The binder covers a mixed surface on ribosomal protein bL9 from Bacillota, a component of the large ribosomal subunit. Helical stretches of this target present charged and polar side chains, while its strands and loops add hydrophobic ones.

Target sequence: MKVILLEDVKGMGKKGDLVNAKTGYARNFLFPKNLAIEGTKDNLTQWEMDKANREKEEAVARKEAEELKRRLESLKLKVTGKTGGTSRLFGAVTSMDVESALKKQENIEIPKKKIEIKEAIKELGTYHVNIRVYPEIVADLTIEVVEA

The starting design, a helical minibinder of 94 residues: SILLRIFLARASLERAYERLRMPPRAFEIALRQAEVLLASAEQLHRARPGSRNLRRIVRKLRRLRREFRRGAGDIDRNFREAFRVADRLARERR

All structures here, and all verdicts on binding, are computed rather than measured. Each candidate is made from the best binder so far, called the reference, and is compared with it. Replacements are always in the binder.

We first examine leucine 8 to glutamate, glutamate 14 to aspartate and arginine 15 to tyrosine, all in helix 1. Leu8 rests on target Gln46 and Asp50, Glu14 grazes target Lys15, and Arg15 lies against target Arg54. Predicted binding is greatly diminished, and no reliable pose emerges. Repulsion between Glu8 and target Asp50 may contribute.

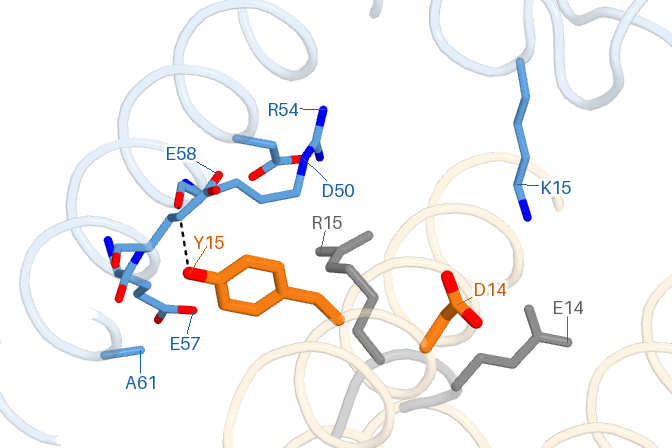
Arginine 15 to tyrosine and glutamate 14 to aspartate, with old side chains gray, new ones orange, and target residues such as Lys15 and Arg54 blue. Throughout, dashed lines are the polar contacts of just the one model drawn; the text follows the consensus of the predictions, so the two can differ.

The next candidate combines leucine 4 to valine, arginine 19 to asparagine, methionine 22 to phenylalanine and arginine 94 to asparagine. Leu4 contacts target Ile4, Asn43 and Gln46, Arg19 pairs with target Glu58, Arg94 touches target Asn34, and Met22 has no stable partner. The replacements sharply reduce predicted affinity. Placement becomes uncertain, perhaps partly because valine lacks leucine's reach.

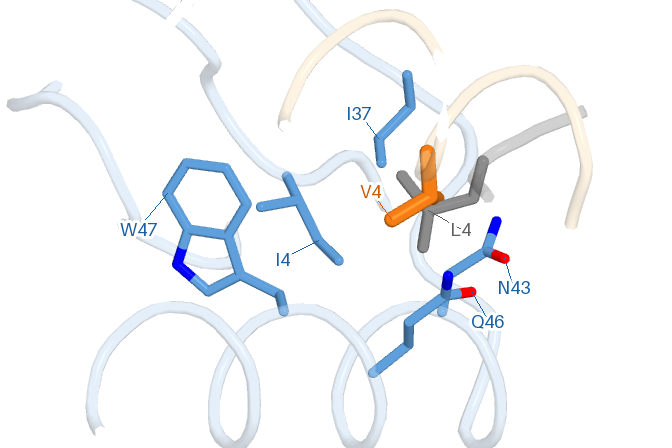
Leucine 4 to valine, with target Ile4, Asn43 and Gln46.

Now take leucine 4 to glutamate, leucine 8 to arginine, arginine 19 to glutamate and arginine 63 to glutamate. Both leucines meet target Gln46 and Arg19 meets target Glu58, while Arg63, in helix 3, makes no lasting contact. Per the model, affinity drops steeply, with no settled pose. Charging two packing residues and reversing a salt bridge are both plausible costs.

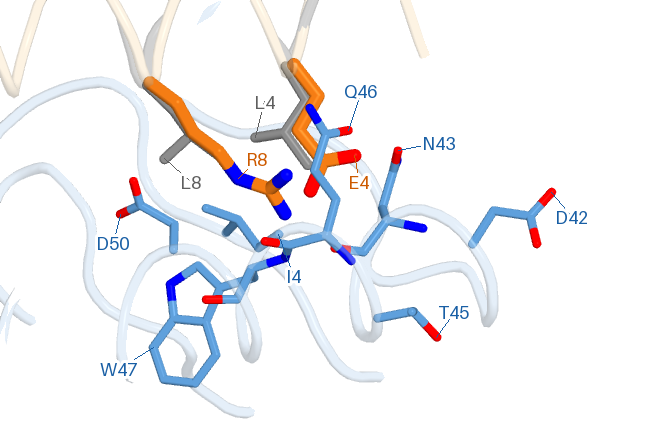
Leucine 4 to glutamate and leucine 8 to arginine, overlaid on the reference pose near target Gln46 and Asp50.

Another candidate changes serine 1 to asparagine, phenylalanine 7 to aspartate, isoleucine 29 to tryptophan and arginine 94 to alanine. Ser1 hydrogen-bonds to target Asn43 and Gln46, Phe7 covers target Leu6, Lys15 and Gly16, Arg94 touches target Asn34, and Ile29 is unengaged. Our model estimates much weaker binding and cannot place the binder. Losing the aromatic ring may be one cause.

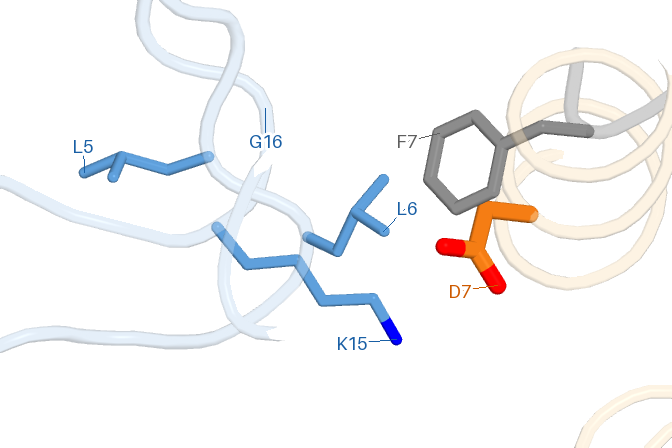
Phenylalanine 7 to aspartate, with target Leu6, Lys15 and Gly16.

Phenylalanine 7 to arginine changes only that helix 1 ring over target Leu6. Predicted affinity falls, and the pose is unresolved. A flat, nonpolar side chain probably suits this patch better than a positive charge beside target Lys15.

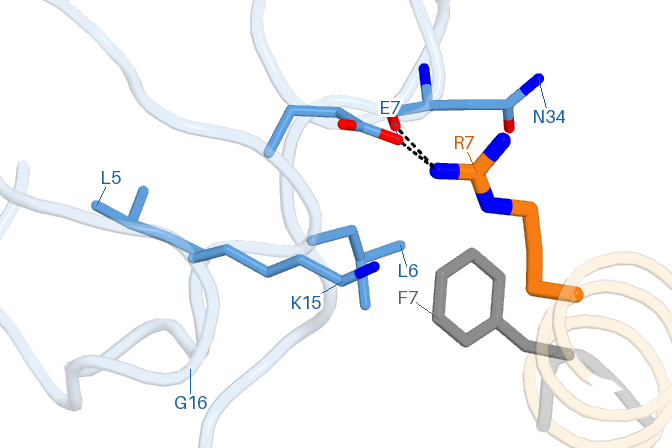
Phenylalanine 7 to arginine, with target Leu6 and Lys15.

Phenylalanine 7 to arginine returns with leucine 4 to alanine and arginine 25 to leucine. Phe7 and Leu4 cover target Leu6 and Ile4 respectively, and Arg25, in helix 2, pairs with target Glu64. With these introduced, computed affinity plunges and no dependable pose remains. The loss exceeds that for Arg7 alone, suggesting that at least one companion adds a cost.

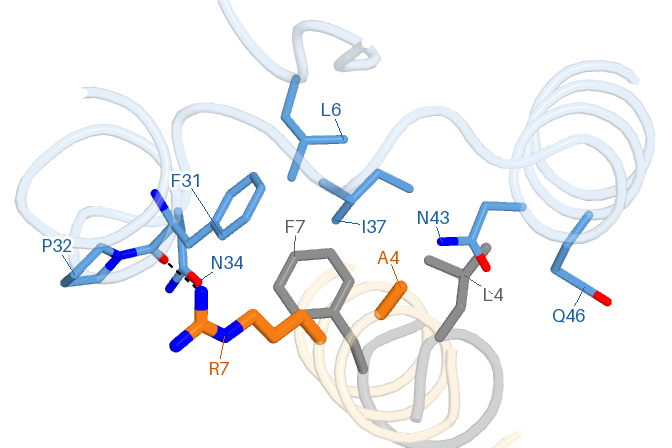
Phenylalanine 7 to arginine and leucine 4 to alanine, with target Leu6, Ile37 and Asn43.

Here we examine phenylalanine 7 to tyrosine, arginine 15 to leucine, arginine 19 to methionine and arginine 94 to proline. The old residues' target partners include Leu6, Arg54, Glu58 and Asn34, respectively. Modelled binding is severely diminished. Without a credible pose, the loss cannot be traced to a particular contact.

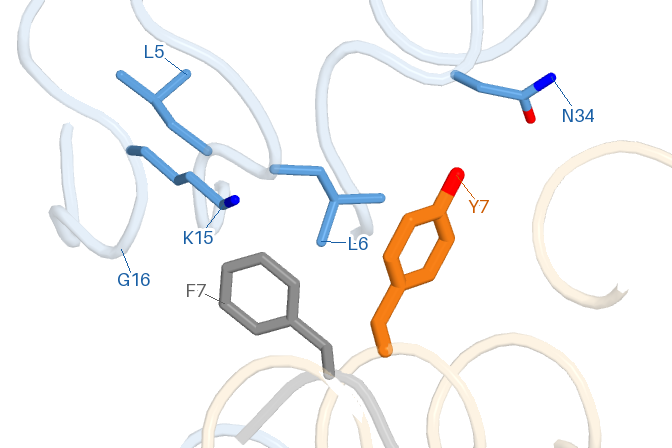
Phenylalanine 7 to tyrosine, overlaid on the reference pose near target Leu6 and Gly16.

Arginine 15 to glutamate reverses a positive charge that sits close to another, target Arg54. The replacement strongly reduces predicted affinity and leaves the placement unclear. Target Asp50 and Glu58 flank Arg54, so the wider neighbourhood may repel an acid.

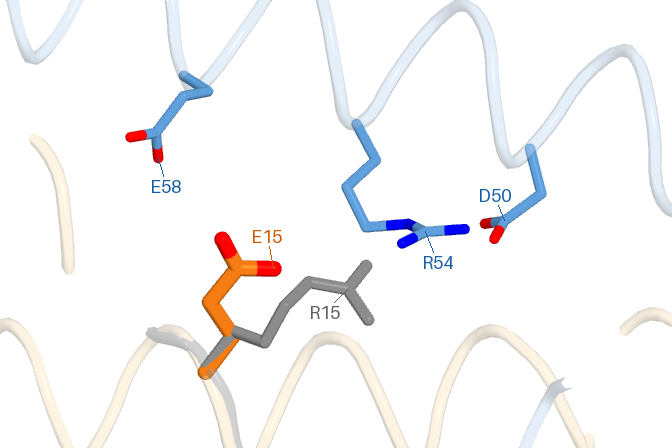
Arginine 15 to glutamate, overlaid on the reference pose near target Asp50, Arg54 and Glu58.

Glutamate 14 to tryptophan enlarges a residue that only brushes target Lys15. Per the model, affinity is essentially unaltered, and the reference stays. Trp14 finds no lasting partner, while binder Arg10 comes near the like-charged target Lys15. Position 14 seems peripheral.

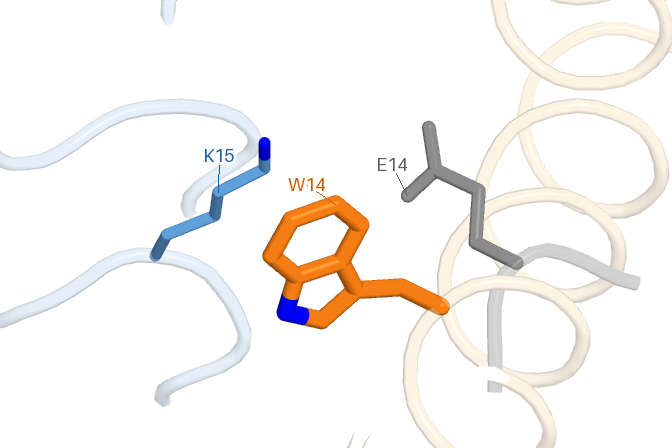
Glutamate 14 to tryptophan, with target Lys15.

Consider phenylalanine 7 to tryptophan, leucine 8 to histidine and isoleucine 29 to asparagine. Phe7 sits on target Leu6, Leu8 on target Gln46 and Asp50, and Ile29 has no regular partner. Our model estimates far poorer binding, without a clear pose. A larger ring or a more polar neighbour may spoil the fit of helix 1.

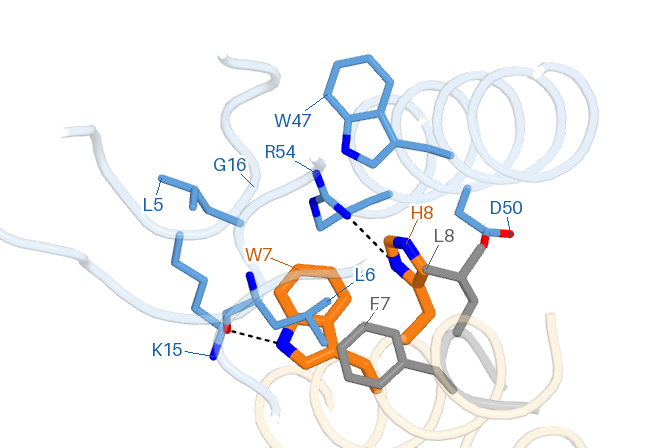
Phenylalanine 7 to tryptophan and leucine 8 to histidine, with target Leu6 and Asp50.

Arginine 21 to phenylalanine alters a loop residue with no persistent target contact. Predicted affinity rises, and this candidate becomes the reference. Phe21 lightly touches target Tyr134, and binder Leu3 gains target Leu6. Meanwhile Ser1 loses its backbone hydrogen bond to target Gln46, and Leu4 leaves target Ile4. An aromatic neighbour may suit Tyr134, though so light a contact hardly explains the gain.

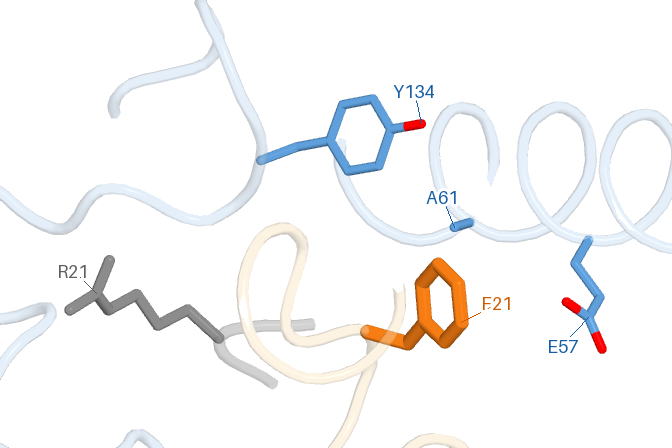
Arginine 21 to phenylalanine near target Tyr134, with the old binder overlaid on the new pose.

Leucine 4 to glutamate now comes alone, at a helix 1 site contacting target Ile37, Asn43 and Gln46. With it introduced, expected affinity falls steeply and the pose is lost. Burying a carboxylate against isoleucine is probably costly, since the charge must shed water.

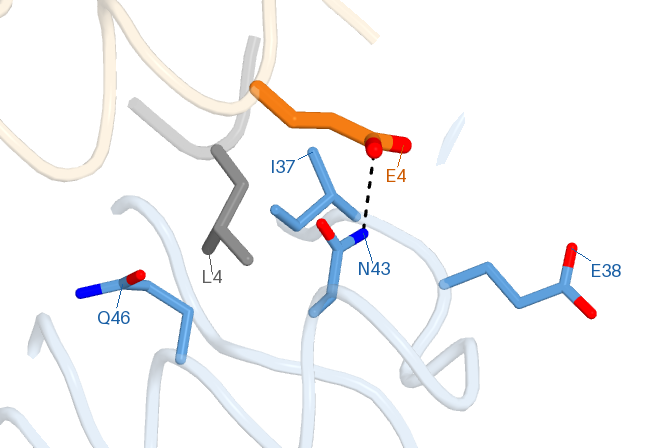
Leucine 4 to glutamate, with target Ile37, Asn43 and Gln46.

Next come arginine 5 to tyrosine, phenylalanine 21 to isoleucine, proline 23 to histidine and arginine 25 to tryptophan. The first three originals skim target Gln46, Tyr134 and Glu109 respectively, and Arg25 forms a salt bridge with target Glu64. Predicted binding is much diminished, with no trustworthy placement. Disturbing the loop and the start of helix 2 is one possible cause.

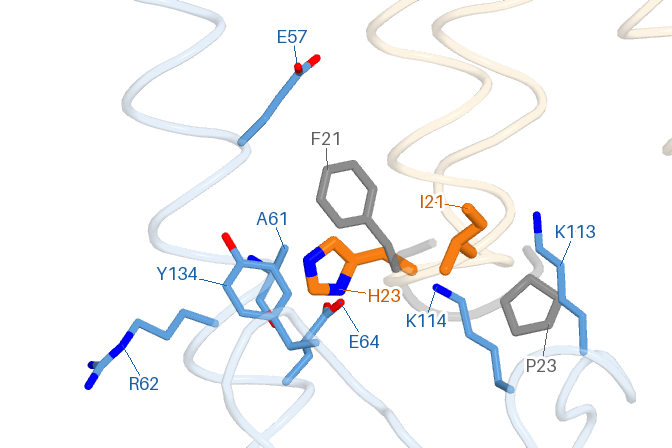
Phenylalanine 21 to isoleucine and proline 23 to histidine, overlaid on the reference pose near target Glu64 and Tyr134.

Arginine 15 to tyrosine, on its own, removes the charge beside target Arg54. The replacement reduces predicted affinity, although Tyr15 lies against target Glu58 and hydrogen-bonds to it. Taken with the glutamate result, this suggests that a positive charge suits the surrounding acids.

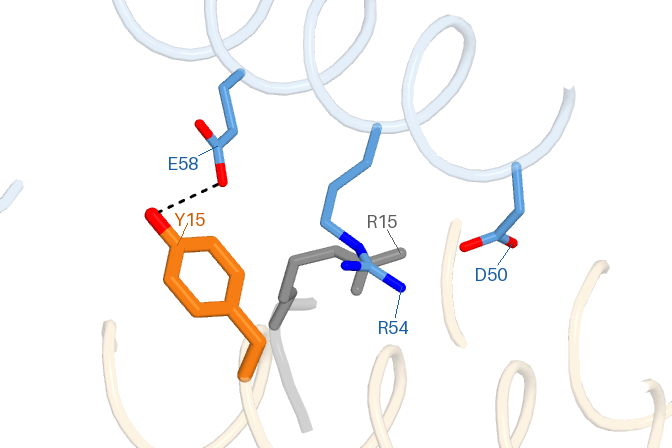
Arginine 15 to tyrosine, with target Asp50, Arg54 and Glu58.

Another candidate joins alanine 11 to glutamine, arginine 19 to glutamine and glutamate 28 to arginine. Of the originals, only Arg19 holds a contact, now with target Tyr134. Per the model, the set boosts affinity, and all three are carried forward. Gln11 reaches target Lys15, Gln19 meets target Ala61, and Phe21 settles on target Ala65 and Tyr134. Binder Leu4 regains target Ile4 as Leu3 leaves target Leu6. The shorter Gln19 may make room for Phe21, but no replacement is isolated.

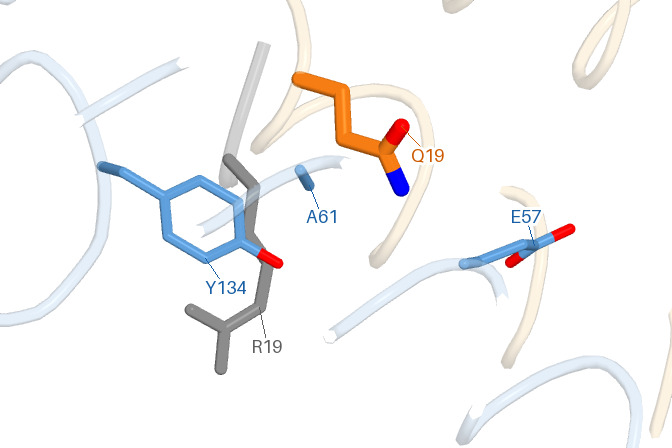
Arginine 19 to glutamine near target Ala61 and Tyr134, with the old binder overlaid on the new pose.

Now consider leucine 3 to isoleucine, arginine 25 to proline, phenylalanine 27 to arginine and alanine 86 to valine. Leu3 touches target Ile37 and Arg25 pairs with target Glu64, while Phe27 in helix 2 and Ala86 in helix 4 lack stable partners. Our model estimates stronger binding, making this the reference. Ile3 keeps target Ile37, Pro25 rests on target Ala61, Arg27 forms a salt bridge with target Glu109, and Val86 remains unengaged. Elsewhere, Ser1 gains hydrogen bonds to target Asn43 and Gln46, and Arg15 switches its salt bridge from target Asp50 to Glu58. Contacts with target Ala65 and Asn34 lapse. The new charge pair and a proline's rigidity near a helix start may both help, though the credit belongs to the set.

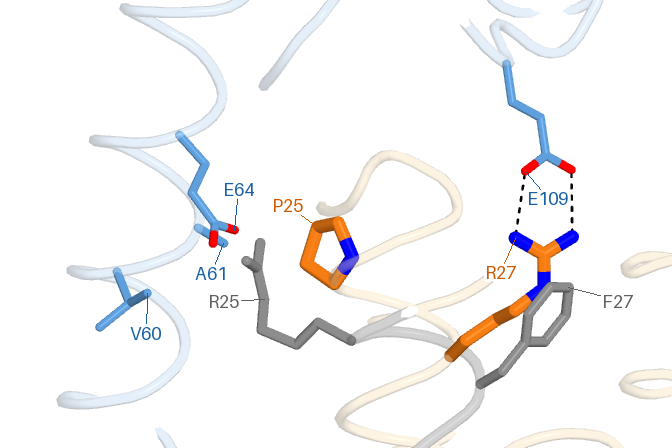
Arginine 25 to proline and phenylalanine 27 to arginine, with target Ala61, Glu64 and Glu109.

Leucine 4 to glutamate and leucine 8 to arginine recur with tyrosine 17 to lysine and proline 23 to serine. The leucines pack around target Gln46, Tyr17 grazes target Lys113, and Pro23 lies on target Glu109 and Pro111. Predicted affinity falls heavily, and no firm pose is found. Glu4 could suffice to explain this, given its earlier effect alone.

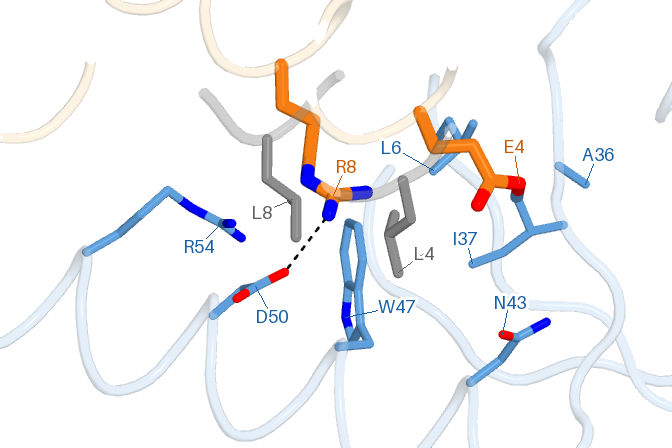
Leucine 4 to glutamate and leucine 8 to arginine, with target Ile37, Asn43 and Asp50.

The best design overall carries Ile3, Gln11, Gln19, Phe21, Pro25, Arg27, Arg28 and Val86. Its interface is modelled with confidence, and it is predicted to bind far better than the start.

Its sequence: SIILRIFLARQSLERAYEQLFMPPPARRIALRQAEVLLASAEQLHRARPGSRNLRRIVRKLRRLRREFRRGAGDIDRNFREAFRVVDRLARERR

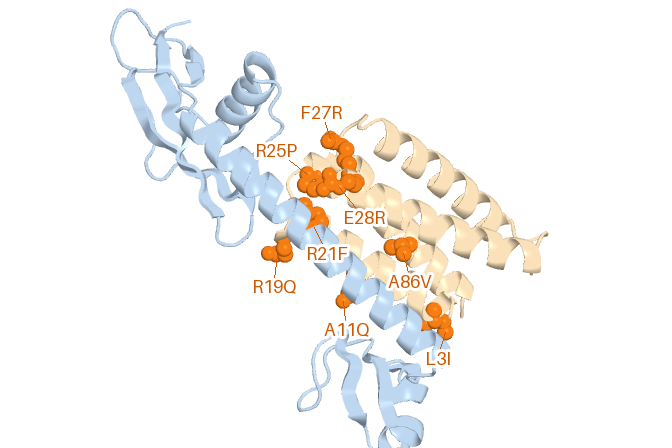
The final complex, with the target pale blue, the binder pale orange, and side chains that differ from the start as orange spheres.

The predictions favor a hydrophobic face on binder helix 1, with Leu4 against target Ile4 and Ile37, and Phe7 over target Leu6. Leu8 extends this face, though it is never changed alone. Arginine is preferred at position 15, within reach of target Glu58.

They also favor nonpolar residues around the following loop. Binder Leu20 and Phe21 meet target Tyr134, Met22 nestles among target Leu68, Ile110, Lys114 and Val133, and Pro23 lies on target Pro111. In helix 2, Arg27, Arg28 and Arg32 pair with target Glu109, Glu64 and Glu57 respectively, although their separate contributions are untested. The clearest things to avoid, by these predictions, are a charge at binder position 4 or 7 and an acid at position 15.